Designing a minibinder against a photolyase/cryptochrome domain protein

The target is a photolyase/cryptochrome alpha/beta domain-containing protein from Nitrosopumilaceae.

Target sequence: MSKYKKTLFIFRRDLRLEDNTGLIYALKNSNEVIPCFILDIDILGNLKKSRLRIKFLNESLKDLNEQLIKRKTNLRIFRGRSEEIIEKIILENKIDGVFLNGDYTKFAQLKENKIKKICNQKKYRF

Starting binder: DRFRILKEFFYFIMDVLLEKAENNGDKKAGKAYKKGMKKFDKIMERAEDMSPSEFYDEMMDLIEEALDVLEELENQ

Predicted structure:
Amino acid sequence: MSKYKKTLFIFRRDLRLEDNTGLIYALKNSNEVIPCFILDIDILGNLKKSRLRIKFLNESLKDLNEQLIKRKTNLRIFRGRSEEIIEKIILENKIDGVFLNGDYTKFAQLKENKIKKICNQKKYRF
Amino acid sequence: DRFRILKEFFYFIMDVLLEKAENNGDKKAGKAYKKGMKKFDKIMERAEDMSPSEFYDEMMDLIEEALDVLEELENQ
């Protein structure tokens, strides 16, 4: 029996499957993992006036999705403010854990099923 | 759809423009939203007649134009 039933793994700058510590942890501890990427306002600051950066991000996400399809899933793309989107996904899909690479204390707080804790941690990482 | 992610990126920019128009009463953002959606619809009407590289280039041009408008709105 896995520790979590259904979890969300959020890709950020680590758009790869190999050596992805947070993804590996989510997979080992969940019956189902939903892989996603959130298009958030912070991305716009990184992309301004750069066709090359836009092209690179698009191709990276496309390649990641193709790898996920080989693993019989796909990359979900969400649009909006990360805090609001994460909360909505948790409620609508009965998500009981959220994972991303970074500060491990955020994952421990998610076990308490506290949406507020999740949102506070995500603000510092997005 | 091989272009799903590219389209999601375009829609993201349109979402930001629409929010500025609705929440801030920004008429320039509202006009940019309508113009962007109209151009997107025209690209989609022609999509079957385009090569994949032509479609990509037209979508990238549209995305870059919309980002330029967003940058202008944030500076003024």

Every structure and outcome here is computed rather than measured, with each effect judged by comparing predicted interfaces.

The first trial makes the binder mutations R2W, F9G and L70I. Phe9, in the first helix, packs against target Leu39, Leu47 and Ile54, while Arg2 and Leu70 only graze the target. Our model estimates that the trio greatly diminishes binding. Trp2 gains contact with target Lys62, but Gly9 and Ile70 contribute little. Stripping a ring from a hydrophobic patch is the likeliest cause, though it isn't tested alone.

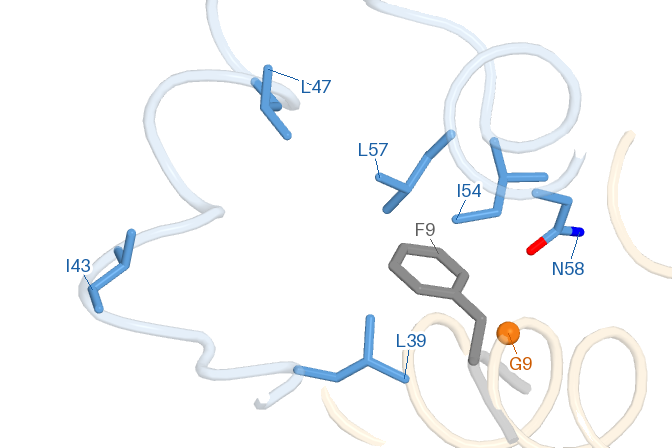
F9G near target Leu39, Leu47 and Ile54, with the old side chain gray, the new residue orange and the target's residues blue. Dashes in these pictures mark polar contacts in a single prediction; only those that persist from model to model count as bonds in the text.

Next comes Y11E, replacing a first-helix ring that rests on target Arg79. In a word, the prediction is: worse. Glu11 keeps the contact and even adds a salt bridge, so a broad ring against the arginine may be worth more than an exposed charge pair.

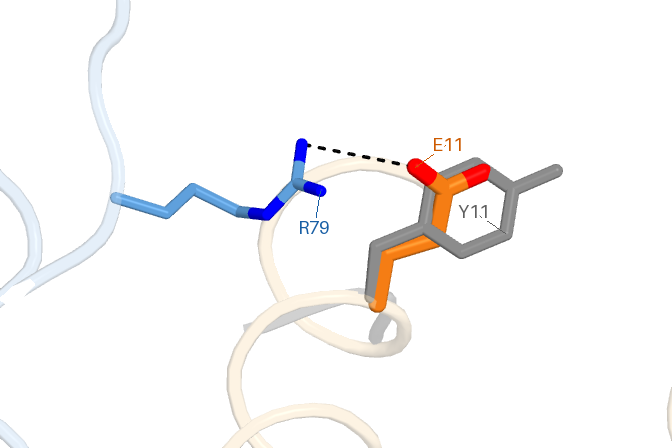
Y11E beside target Arg79.

I63F enlarges a third-helix residue that packs on target Ile54. Predicted binding rises, making this the best design so far. Phe63 probably covers Ile54 more fully. Elsewhere, binder Phe9 reaches target Leu61 and binder Glu19 reaches target Ile41.

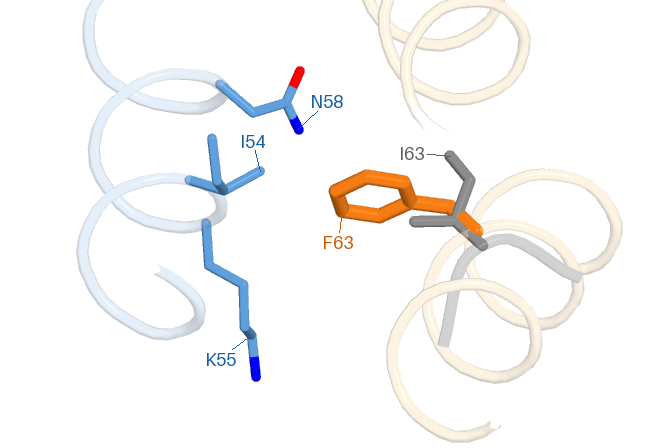
I63F near target Ile54, Lys55 and Asn58, with the old binder overlaid on the new pose.

Y11F removes the hydroxyl from the ring lying on target Arg79. The model estimates that this boosts binding, so it is carried forward with I63F. The contact is unchanged and doesn't explain the gain, but the hydroxyl is evidently dispensable.

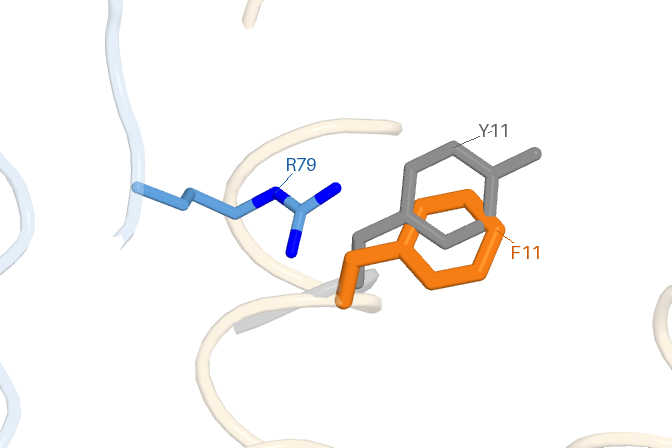
Y11F beside target Arg79.

L67W puts a large ring in the third helix, where leucine packs on target Arg51, Ile54 and Lys55. My one-word summary of the prediction is: worse. Trp67 trades Lys55 for target Leu47, and binder Tyr56 and Glu74 lose hydrogen bonds to the target. The extra bulk may unsettle the helix's fit.

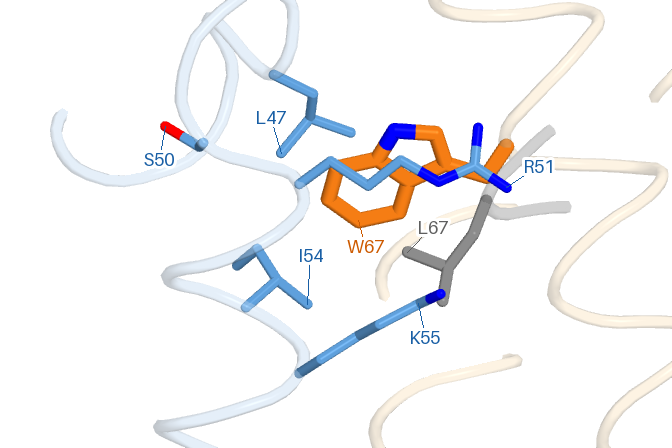
L67W among target Leu47, Arg51, Ile54 and Lys55.

I5M changes a first-helix residue nestled against target Leu61, Lys62 and Asn65. Predicted binding drops sharply. Met5 keeps Leu61 but otherwise turns to target Ile77, and binder Arg4 loses its hydrogen bond to Asn65. Isoleucine's particular shape may be what seats this end of the helix.

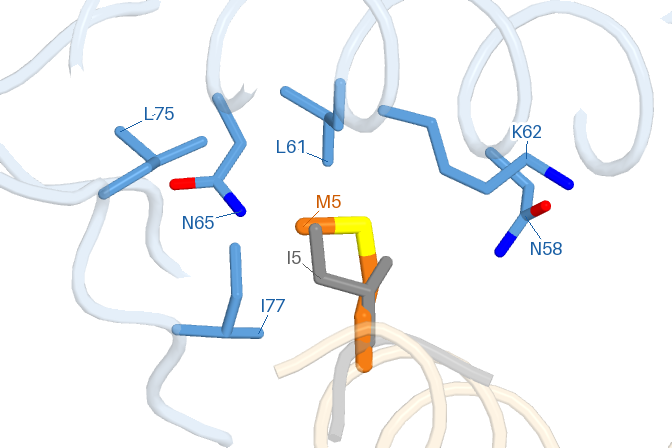
I5M near target Leu61, Lys62, Asn65 and Ile77.

M60I alters a third-helix residue with no consistent target contact in the best design so far. The model estimates much weaker binding. Ile60 touches target Arg51, but the binder shifts, pulling its Phe9 off target Ile54 and its Phe12 off target Ile41. A stiff, branched side chain here seems to disturb packing elsewhere.

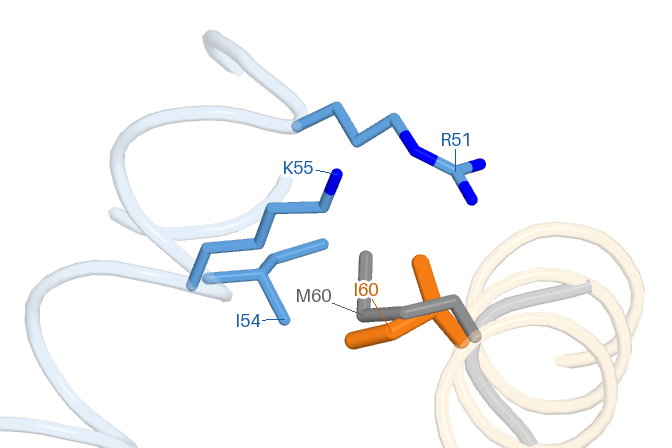
M60I near target Arg51, Ile54 and Lys55, with the old binder overlaid on the new pose.

The next trial combines R4L, F9Y and E71G. Arg4 hydrogen-bonds to target Asn65 and the Leu75 backbone, Phe9 sits among target Leu39, Ile54, Leu57, Asn58 and Leu61, and Glu71 brushes target Arg51. The predicted verdict is: far worse. The model cannot place the binder reliably. A hydroxyl in a greasy pocket, lost hydrogen bonds or a helix-loosening glycine could each be responsible.

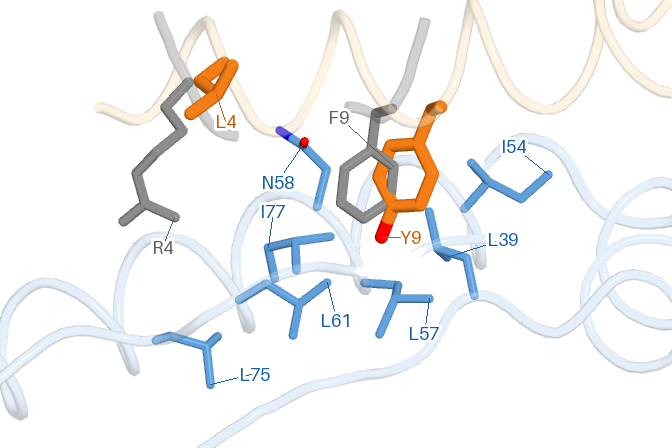
F9Y and R4L near target Leu39, Ile54, Leu61 and Leu75.

I5V, M60I and E64L arrive together. Ile5 packs around target Leu61, Met60 has no lasting contact, and Glu64 forms salt bridges with target Arg51 and Lys55. Expected binding falls steeply. The binder moves, with Val5 on target Asn58 and Leu61, Ile60 on Arg51 and Ile54, and Leu64 on Lys48 and Ile54, its salt bridges gone. M60I was already harmful alone, so the others' share is unclear.

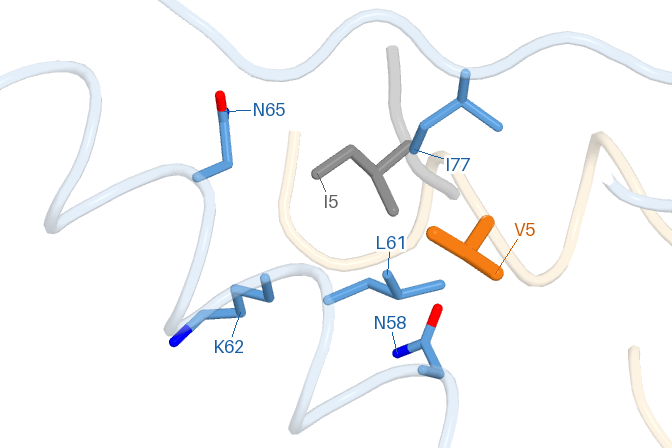
I5V near target Asn58, Leu61, Lys62 and Asn65.

L6A trims a first-helix residue that only skims target Asn58. The model estimates that this diminishes binding. Ala6 skims it too, yet binder Glu64 loses its salt bridge to target Arg51. The leucine may matter indirectly, by supporting the binder's own fold.

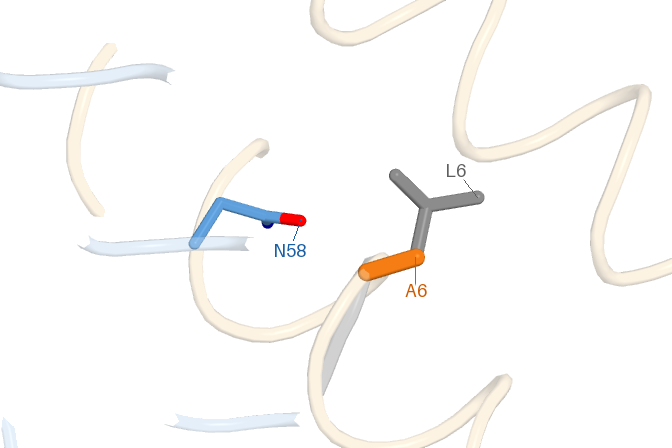
L6A beside target Asn58.

F12M replaces a first-helix ring spread across target Leu39, Asp40, Ile41, Ile43 and Leu44. The short version of the prediction is: much worse. Met12 lets go of Asp40 and Ile43, and binder Ile5 and Glu19 also lose contacts. A thin, flexible chain probably cannot cover this patch as a flat ring does.

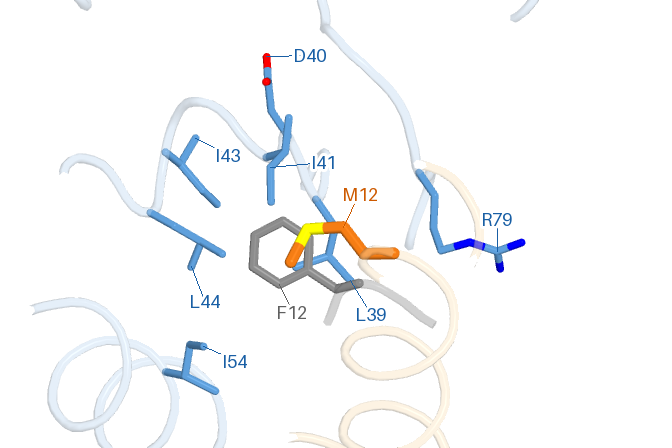
F12M against target Leu39, Asp40, Ile41, Ile43 and Leu44.

L67K swaps the leucine on target Arg51, Ile54 and Lys55 for lysine. Predicted binding plunges, and no dependable pose emerges. A positive charge between positive target residues is likely repelled. Together with L67W, this suggests the site prefers a medium-sized hydrophobic residue.

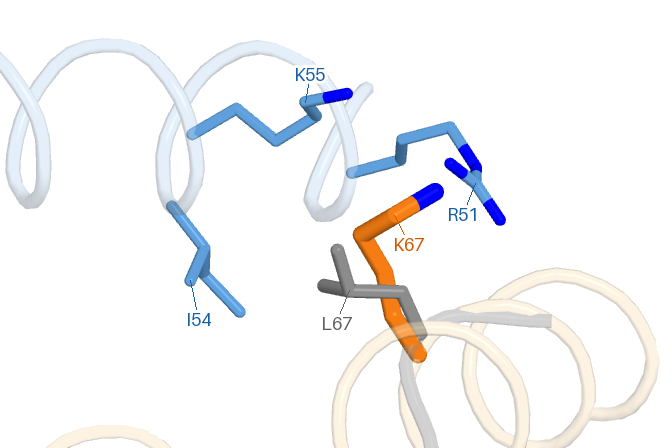
L67K near target Arg51, Ile54 and Lys55, with the variant overlaid on the earlier pose.

Then come E8R, F9L and D68P. Glu8 packs on target Ile77 and pairs with target Arg79, Phe9 fills its hydrophobic pocket, and Asp68 pairs with target Arg51. The model estimates a severe loss of binding and settles on no convincing pose. Charge reversal, a smaller anchor and a proline within a helix are all plausible culprits.

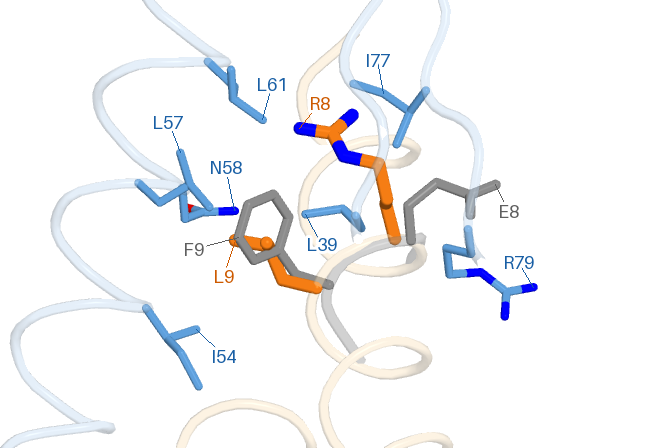
F9L and E8R near target Ile54, Leu61, Ile77 and Arg79, with the variant overlaid on the earlier pose.

E64Y replaces the third-helix glutamate that bridges target Arg51 and Lys55. Boiled down to a word, the prediction is: worse. Tyr64 packs against both but cannot form salt bridges. Unlike position 11, this spot appears to value charge over a ring.

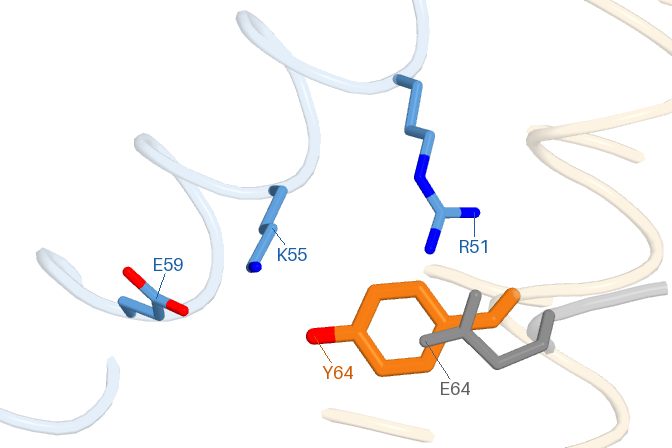
E64Y near target Arg51, Lys55 and Glu59.

Y56W changes a third-helix tyrosine that hydrogen-bonds to target Lys62. Computed binding drops. Trp56 hardly reaches the lysine, and its larger ring may fit awkwardly while offering nothing in return.

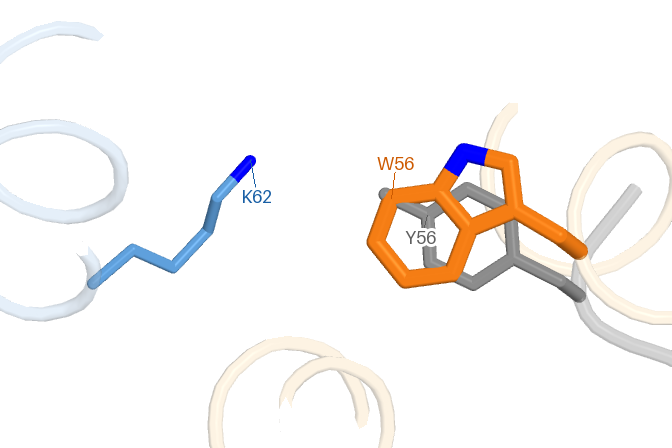
Y56W beside target Lys62.

Another trial joins R4Y, I13L and Y56Q. Arg4 bonds to target Asn65 and the Leu75 backbone, Ile13 grazes target Ile54, and Tyr56 bonds to target Lys62. The model estimates that the set boosts binding, and it becomes the best design so far. Tyr4 packs on target Ile77 and hydrogen-bonds to its backbone, and binder Ile5 joins it on that residue. Leu13 just brushes target Leu47, and Gln56 has no regular contact, so the Lys62 bond is not essential. Tyr4's grip on the target strand is an appealing explanation, but no mutation is isolated.

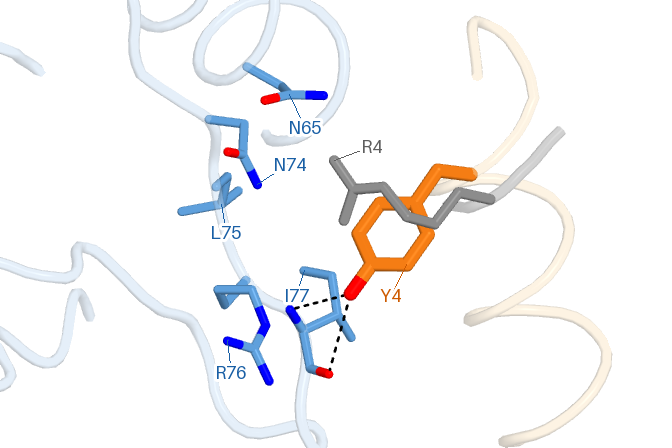
R4Y near target Asn65, Leu75 and Ile77.

M60I is tried on this new background, where Met60 still makes no stable target contact. The predicted result, in brief: far worse. Ile60 packs on target Arg51, Ile54 and Lys55, but the binder slides, and its Phe9 and Phe12 again leave target Ile54 and Ile41. The new contacts seem to cost more valuable ones.

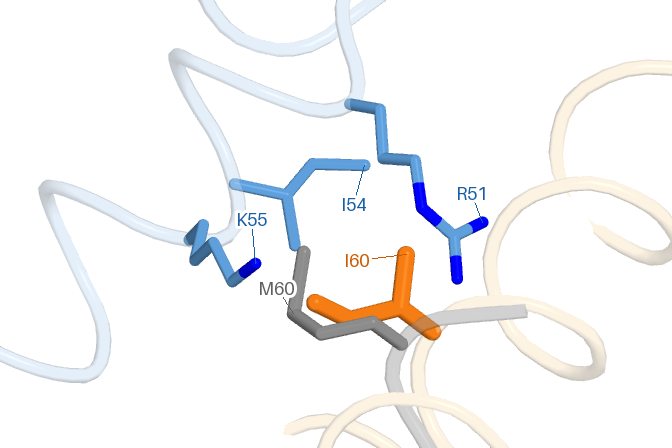
M60I near target Arg51, Ile54 and Lys55, with the old binder overlaid on the new pose.

I5V, V16Q and E64L are combined next. Ile5 touches target Leu61, Asn65 and Ile77, Val16 packs on target Ile41, and Glu64 pairs with target Arg51 and Lys55. Predicted binding falls heavily, and the pose shifts. Val5 loses Asn65, Gln16 scarcely meets Ile41, and Leu64 merely rests on Arg51. Thinner packing and lost charge pairing may both contribute.

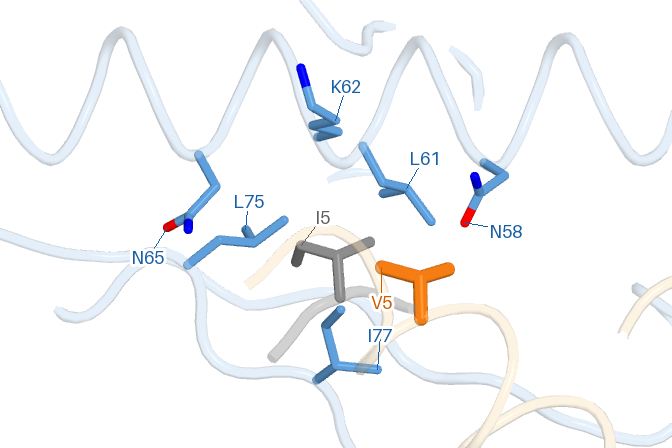
I5V near target Leu61, Asn65 and Ile77.

The best design overall carries R4Y, Y11F, I13L, Y56Q and I63F. It has a confidently modelled interface and is predicted to bind far better than the starting binder.

Final binder: DRFYILKEFFFFLMDVLLEKAENNGDKKAGKAYKKGMKKFDKIMERAEDMSPSEFQDEMMDLFEEALDVLEELENQ

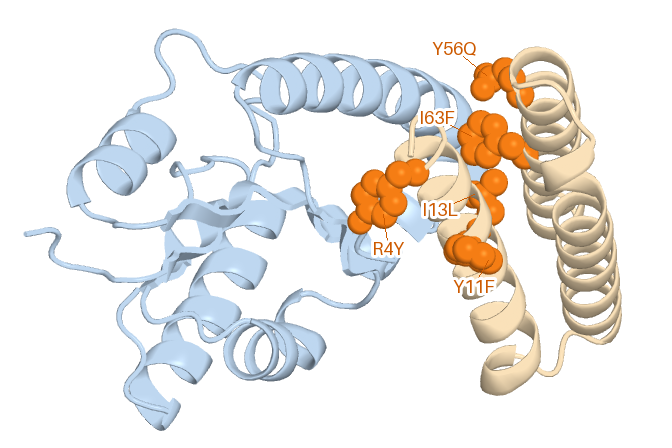
The final complex, with the target pale blue, the binder pale orange and side chains that differ from the start as orange spheres.

For this target, the predictions favor hydrophobic anchors bordered by acidic residues. On the binder's first helix, that means Ile5 against target Leu61, Phe9 in the pocket around target Leu39, Ile54 and Leu61, and Phe12 over target Leu39 to Leu44. Phenylalanine is the best residue tried at position 11, facing target Arg79, and Tyr4 on target Ile77 belongs to a favored combination. On the third helix, the predictions favor Phe63 on target Ile54, a medium-sized Leu67, and a negative Glu64 facing target Arg51 and Lys55. Binder Asp68 and Glu71 also pair with Arg51, while Glu8 and Asp15 pair with target Arg79 and Glu19 with target Arg81, though none is tested alone.

The predictions argue against replacing Ile5 or Phe12 with methionine, placing positive charge or extra bulk at 67, and removing the charge at 64. They also favor keeping Leu6 and Met60, which matter despite having little direct contact with the target.